Redesigning a nanobody against ribosomal protein uL10

The target is large ribosomal subunit protein uL10 from Mycoplasma capricolum subsp. capricolum.

Target sequence: MSNSRPAHARKAEIVAEIVSKIKSAQGVAIAEYKHLTVAKMTELRVQALKQNIDIKVYKDSLVRRAVEELGLVDLIPFLTQQNVFIFSNEDSISAAKLVANFAKKNEALKLKAGIYEGKVVDTAGINEVASLPSKEELYSMFASSLLYPLRKVMAAINAVAETRN

Starting nanobody, numbered sequentially rather than by an antibody scheme: QWQLVESGGGLVQAGGSLRLSCTASGFSISLYVMGWYRQTAGNEREWVALIAPNGFKIYADSVKGRFTISRDNAKNTVYLQMNSLKPEDTAVYYCTAAKVTSSAPILEEYWGQGTPVTVSS

Predicted starting complex, target first:
Amino acid sequence: MSNSRPAHARKAEIVAEIVSKIKSAQGVAIAEYKHLTVAKMTELRVQALKQNIDIKVYKDSLVRRAVEELGLVDLIPFLTQQNVFIFSNEDSISAAKLVANFAKKNEALKLKAGIYEGKVVDTAGINEVASLPSKEELYSMFASSLLYPLRKVMAAINAVAETRN
Amino acid sequence: QWQLVESGGGLVQAGGSLRLSCTASGFSISLYVMGWYRQTAGNEREWVALIAPNGFKIYADSVKGRFTISRDNAKNTVYLQMNSLKPEDTAVYYCTAAKVTSSAPILEEYWGQGTPVTVSS
């Protein structure tokens, strides 16, 4: 069996693309999509586009080569089954948040792992990243904390009142 | 056991500069919102600045343009560079670390013991 020169060149180009995307991304999420319908995958891609989030399906073997080149070998155990790769360039959390939010309504999409601050994070870690507040949520929480000492005291008082009875 | 230790406070003339540091031990700051609050005698703690895990920064209007918050996750340290100091900046400055989620604003919260800053006129 011979591999044509175009096929080998194409795989090398894809590996180089993956390396480049990981290097330039502030956050990367990895999700299994095995039983996700084409219609639902299209919906996910539309949501990603609206948020300027890059989403790609890559063969695990090519991603394995890319992460080996980058020294991110702890990601390799997660490169099983059919995976979709989500890259956010504008912040470190939106890729994980997009996947986690979509997965709430679509059990076939399973958030597995990711890259956060240049380090591999496992399933628990990437779910923690997904739970972090967006910029807008943080602004909202922060506006509340202009009354933070008073608000904290009032919340504690209310919590005690609610335990009555 | 976990702790936050502030340093870099002291006495400085108005118009001067100070750099506060806060080093965490017992936990990694990488997933925490780090921040600085300050408190003058007889008043409630006032927010000064915060920096999110993704590097997003927010400042109180009273310090915007004069103070800069930064973080070095490798050193487990957050900094507050304070320039063009005014007498009204005199306070005890507290470092904070808060684990914050979209659904629950504060799950874990840690405070340092504070470092005093005095700005003389």

Nothing here is measured; all structures and outcomes are computed predictions.

1. Hypothetically, would N54D/A98L make the nanobody worse or better at binding? Its Asn54, in CDR2, grazes target Gln26, Asp91, Ser92 and Ile93, while its Ala98, in CDR3, has no stable partner. Neither, by prediction. The binder shifts, but Asp54 only brushes target Asp91 and Ser92, and Leu98 finds no lasting contact. The template, meaning the best design so far, remains the starting nanobody.

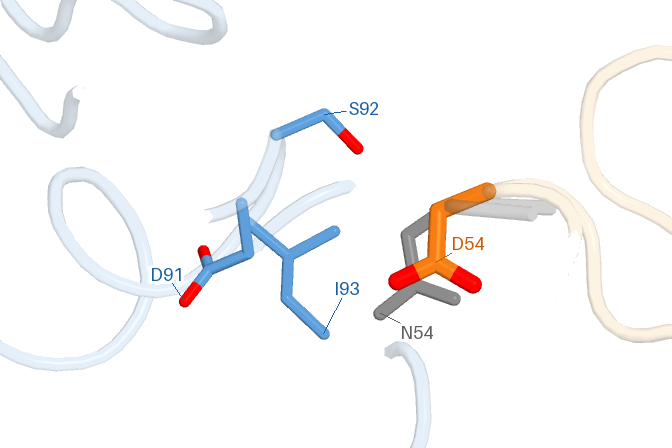
N54D, with the old side chain in gray, the new one in orange, and target Asp91, Ser92 and Ile93 in blue. Throughout, dashed lines are the polar contacts of just the one model drawn; the text counts only contacts that most of the models share.

2. Does V100I, in CDR3, disrupt association, given that the binder's Val100 rests against target Pro133 and Met141? No, predicted association is essentially unaffected, and the template stays. Ile100 keeps both partners in a shifted pose, suggesting that an extra methyl group fits but adds little.

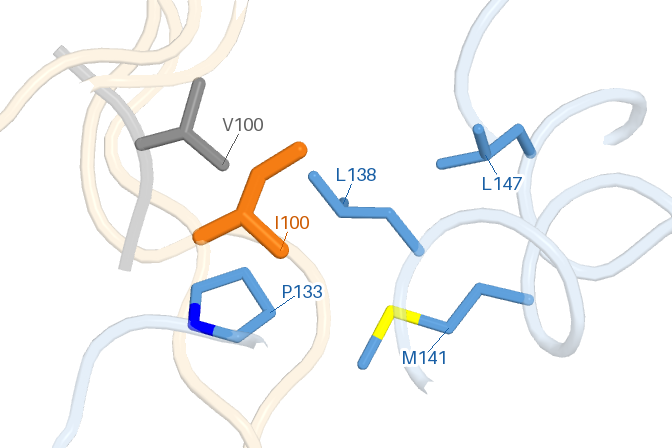
V100I beside target Pro133, Leu138, Met141 and Leu147.

3. Is N54G/I58A/T101S favourable or unfavourable for binding? Besides the loosely engaged Asn54, it replaces binder Ile58, which meets target Tyr139, and binder Thr101, which meets target Ser131. It looks neutral in the model and is not kept. The Gly54 backbone hydrogen-bonds to target Ser92, but Ala58 loses contact and Ser101 only skims the surface. Gains and losses may cancel.

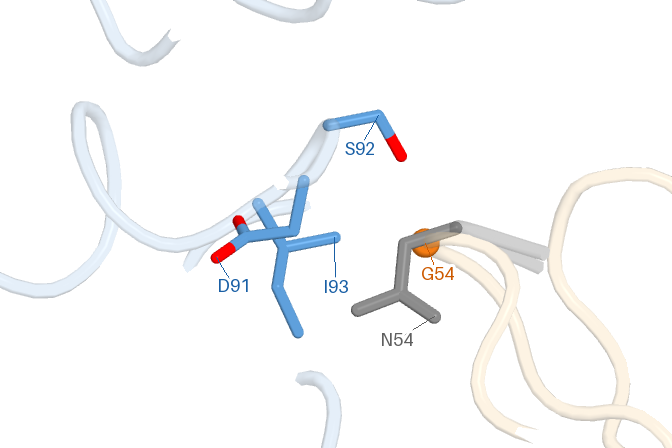
N54G beside target Asp91, Ser92 and Ile93.

4. Would L31D/P53L/K99Y make binding worse or better? Binder Leu31 lies against target Tyr116, Glu128 and Leu132, binder Pro53 also touches Leu132, and binder Lys99 forms a salt bridge with Glu128. Far worse, the prediction says, so the template stands. The mutant cannot be placed reliably, leaving no contacts to interpret. Putting an acid near target Glu128 while removing its lysine partner is a plausible cause, but no replacement is isolated.

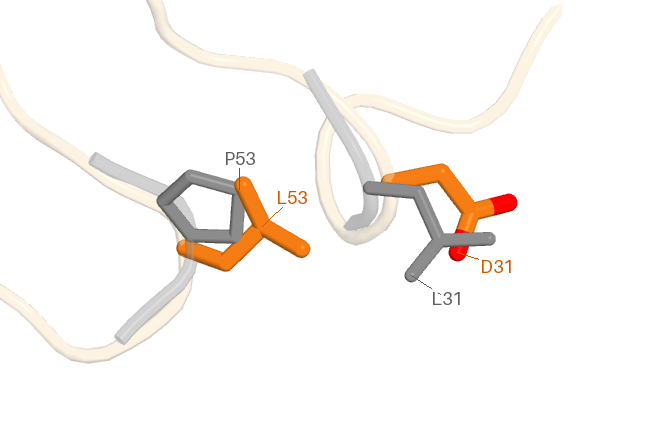
L31D and P53L, with the old binder laid onto the new pose.

5. Does P53F/F56V disrupt association? In CDR2, Pro53 touches target Leu132, and Phe56 lies against target Lys135 and Tyr139. No, association is predicted to improve, and this mutant becomes the template. In a shifted pose, Phe53 reaches target Leu132, Pro133 and Leu138, while Val56 keeps the old partners and adds Leu138, which binder Ala52 now touches too. Fuller coverage of this hydrophobic patch probably explains the pair's benefit.

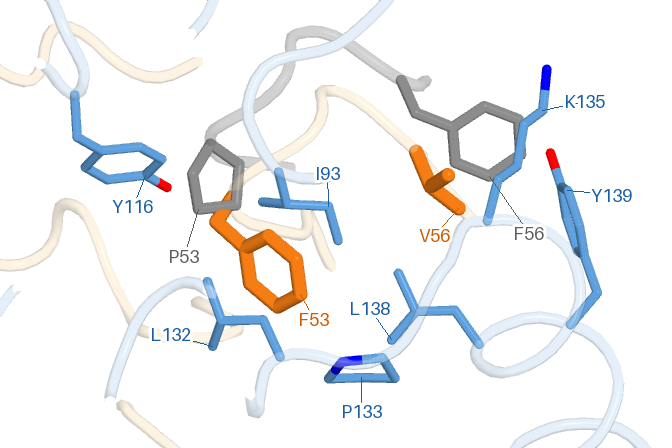
P53F/F56V among target residues including Leu132, Pro133, Lys135, Leu138 and Tyr139.

6. Is S30I/I58K favourable or unfavourable? Ser30, in CDR1, hydrogen-bonds through its backbone to target Tyr116, and binder Ile58 now contacts target Tyr139 and Phe142. Neither; the computed effect is neutral, and the template is unchanged. Ile30 keeps the hydrogen bond and leans on target Tyr116 and Glu117, while Lys58 retains only Phe142. The added contacts bring no evident advantage.

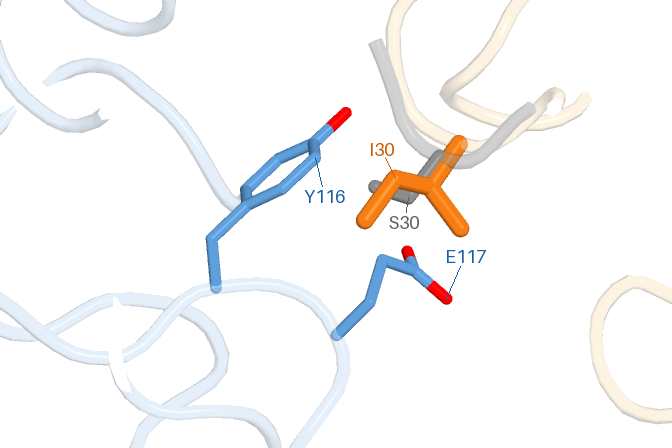
S30I beside target Tyr116 and Glu117.

7. Would I58K alone, replacing the isoleucine against target Tyr139 and Phe142, make binding worse or better? Slightly better, by prediction, and it joins the template. Lys58 stays against target Phe142, which binder Val56 now also reaches, and binder Val100 trades target Pro133 for Met141. Lysine's hydrocarbon stem can lie along a ring while its charge stays in water, though the contacts do not clearly explain this small gain.

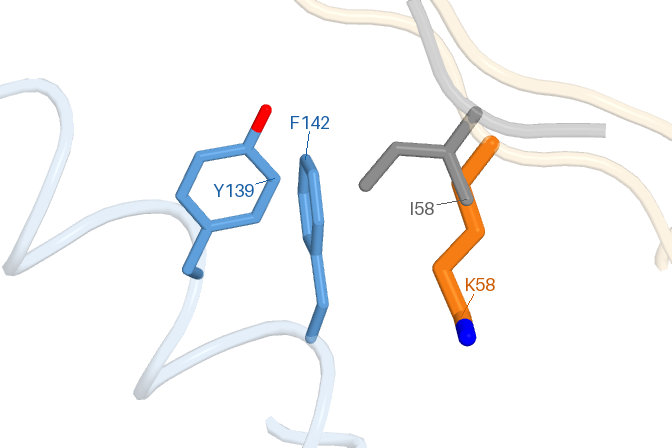
I58K beside target Tyr139 and Phe142.

8. Does S30L/F53I disrupt association? Binder Ser30 has its backbone bond to target Tyr116, and binder Phe53 nestles among target Ile93, Leu132, Pro133 and Leu138. Yes, predicted association is severely disrupted, and the mutant is dropped. No dependable pose emerges. Since position 30 tolerates isoleucine in mutant 6, losing the ring at 53 is the likelier cause, but Leu30 cannot be cleared.

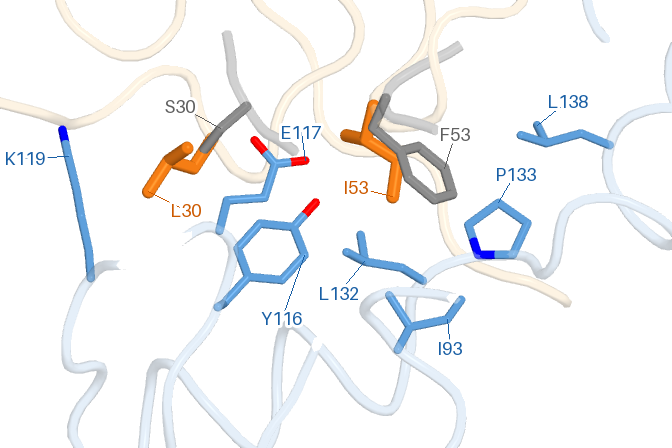
S30L/F53I among target residues including Tyr116, Glu117, Leu132, Pro133 and Leu138.

9. Is N54D/V56F/A98L favourable or unfavourable? In the template, Asn54 grazes target Lys135 and Leu138, Val56 contacts those two plus target Tyr139 and Phe142, and Ala98 has no stable partner. Strongly favourable in the model, making this the new template. The pose shifts, and Asp54 hydrogen-bonds to the side chain and backbone of target Ser92, despite sitting against the like-charged Asp91. The restored Phe56 covers target Leu138 and Tyr139, and Leu98 brushes target Leu147. N54D/A98L is neutral in mutant 1, which also has Phe56, so the benefit seems to depend on binder Phe53, Lys58 or both.

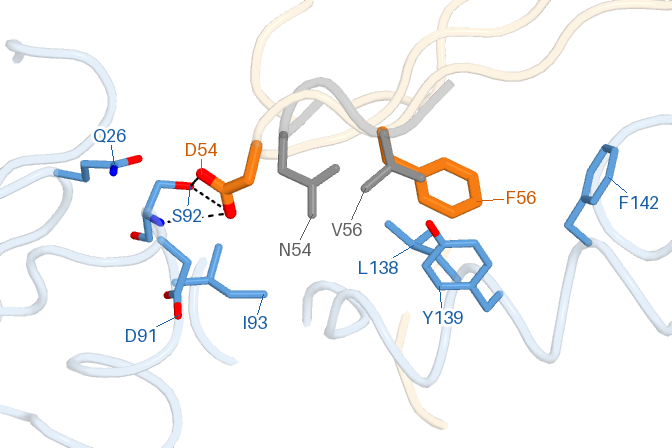
N54D and V56F among target residues including Asp91, Ser92, Leu138 and Tyr139.

10. Would S28T, at a CDR1 serine with no lasting target contact, make binding worse or better? Neither, according to the prediction, so the template stays. Thr28 is equally unengaged, which probably explains the indifference, although some framework contacts appear elsewhere.

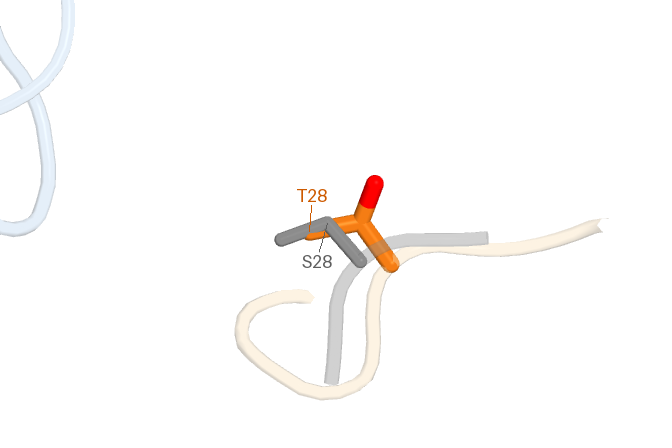
S28T, with no target residue near enough to draw.

11. Does S30W disrupt association, given that binder Ser30 both touches target Tyr116 and bonds to it through the backbone? Yes, modelled association is weakened, and serine stays. Trp30 lies against target Val121 and Val129 instead, the hydrogen bond disappears, and binder Leu31 also loses Tyr116. The indole is probably too bulky for the arrangement that serine and isoleucine allow.

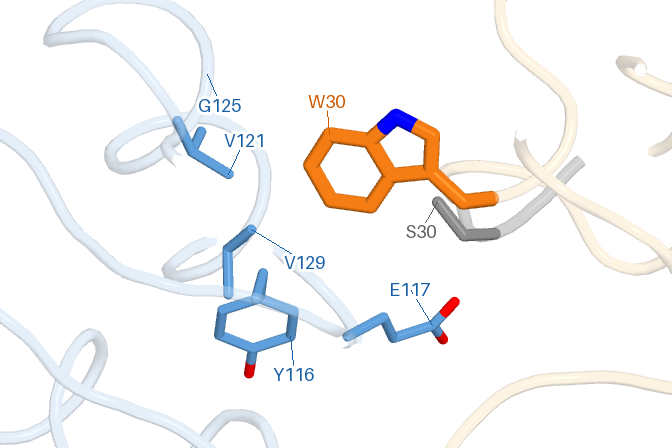
S30W beside target Tyr116, Glu117, Val121, Gly125 and Val129.

12. Is F53W favourable or unfavourable, where binder Phe53 rests on target Leu132 and Pro133? Neither; it is predicted to be neutral and is not carried forward. Trp53 keeps both partners, adds target Ile93 and Leu138, and hydrogen-bonds to the Pro133 backbone, while binder Ala52 loses Leu138. The site apparently accepts a larger ring, but phenylalanine may already supply most of the benefit.

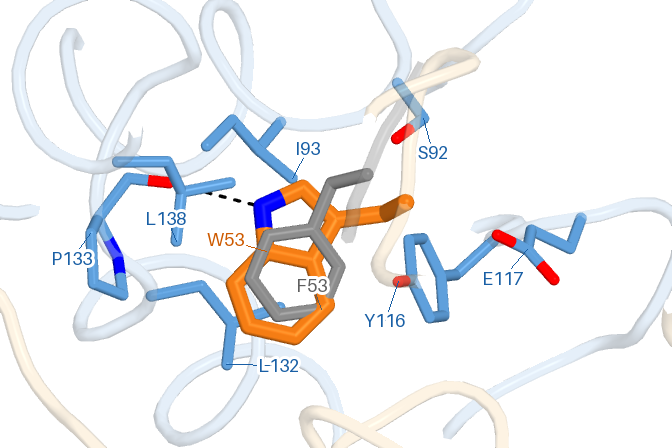
F53W among target residues including Ile93, Leu132, Pro133 and Leu138.

13. Would F53P, exchanging the ring on target Leu132 and Pro133 for the original proline, make binding worse or better? Far worse in the prediction, so Phe53 stays. Pro53 reaches only Leu132 and the pose shifts, with binder Trp47 losing target Phe142 and Tyr148, and binder Leu50 losing target Leu147. This lone replacement suggests that the aromatic ring helps seat the wider interface.

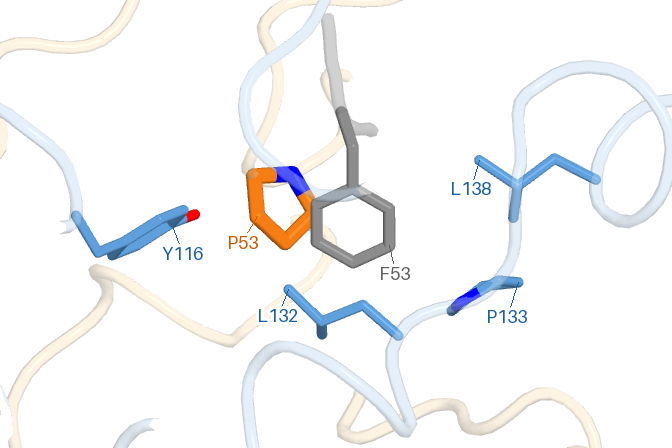
F53P beside target Tyr116, Leu132, Pro133 and Leu138.

14. Does F53P/D54S/E109S disrupt association? Binder Phe53 contacts target Leu132 and Pro133, binder Asp54 bonds to target Ser92, and Glu109 in CDR3 has no stable partner. Yes, computed association suffers greatly, and the template holds. Pro53 touches target Leu132 and makes a backbone bond to Ser92, Ser54 meets target Ile93, and Ser109 skims target Ile157. Binder Trp47 and Leu50 lose the same contacts as in mutant 13, so F53P could be explanation enough.

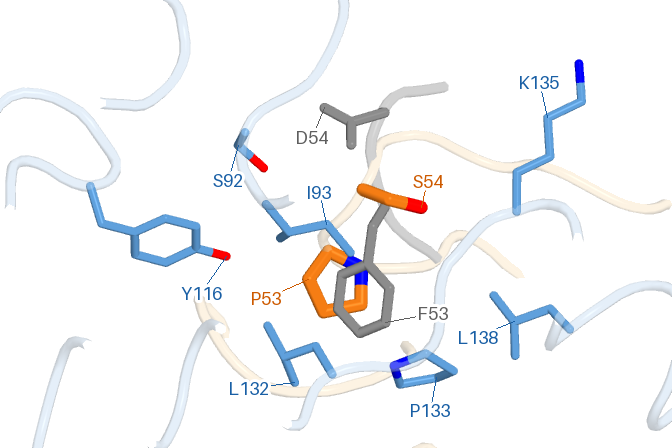
F53P and D54S among target residues including Ser92, Ile93, Leu132 and Pro133.

15. Is K58V/S102T/E109Y favourable or unfavourable? Binder Lys58 lies along target Tyr139 and Phe142, binder Ser102 hydrogen-bonds to target Lys97, Glu137 and the backbones of Ser131 and Leu132, and binder Glu109 is unengaged. Strongly unfavourable, by prediction, and it is discarded. In a shifted pose, Val58 hardly reaches Phe142, and Thr102 hydrogen-bonds only to Ser131. Tyr109 finds target Ala156, Ile157, Val160 and Arg164, but these seem a poor exchange for the lost packing and polar network. The blame cannot be assigned to one replacement.

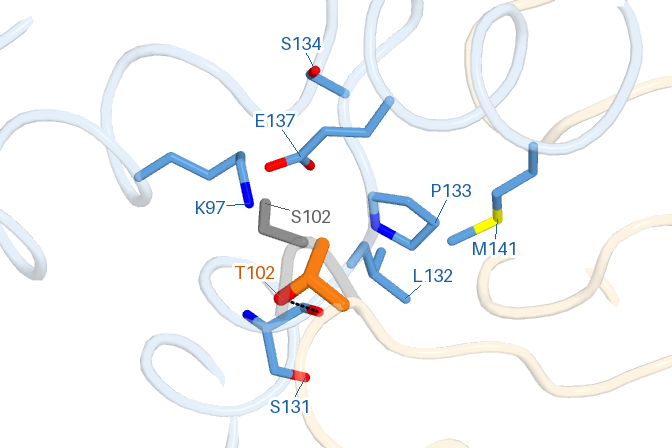
S102T among target residues including Lys97, Ser131, Leu132, Pro133 and Glu137.

The best design overall is mutant 9, which carries P53F/N54D/I58K/A98L relative to the start. It is predicted to bind far better, with a confidently modelled interface.

Final sequence: QWQLVESGGGLVQAGGSLRLSCTASGFSISLYVMGWYRQTAGNEREWVALIAFDGFKKYADSVKGRFTISRDNAKNTVYLQMNSLKPEDTAVYYCTALKVTSSAPILEEYWGQGTPVTVSS

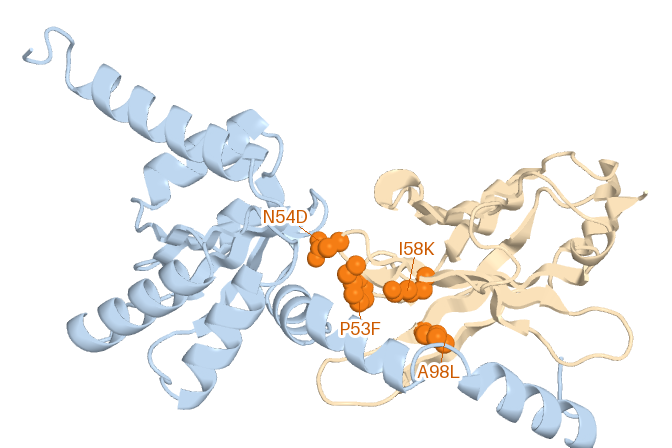
The final complex, with the target in pale blue, the binder in pale orange, and side chains that differ from the start as orange spheres.

The predictions most clearly favour an aromatic residue at binder position 53, phenylalanine or tryptophan, over target Leu132 and Pro133. Around it, they favour the combination of Asp54 bonding to target Ser92, with Phe56 and the long Lys58 covering the target helix at Leu138, Tyr139 and Phe142. Binder Trp47, Leu50 and Val100 extend this hydrophobic face, and isoleucine also fits at 100.

The favoured design also keeps a modest side chain at 30 and the hydrophobic Leu31 beside target Tyr116, Lys99 paired with target Glu128, and the small, hydrogen-bonding Ser102 near target Lys97 and Glu137. The predictions argue against proline at binder position 53 and tryptophan at 30. They also suggest caution with isoleucine at 53, an acid at 31, or replacing Lys99 or Ser102, although those changes appear only in combination with others.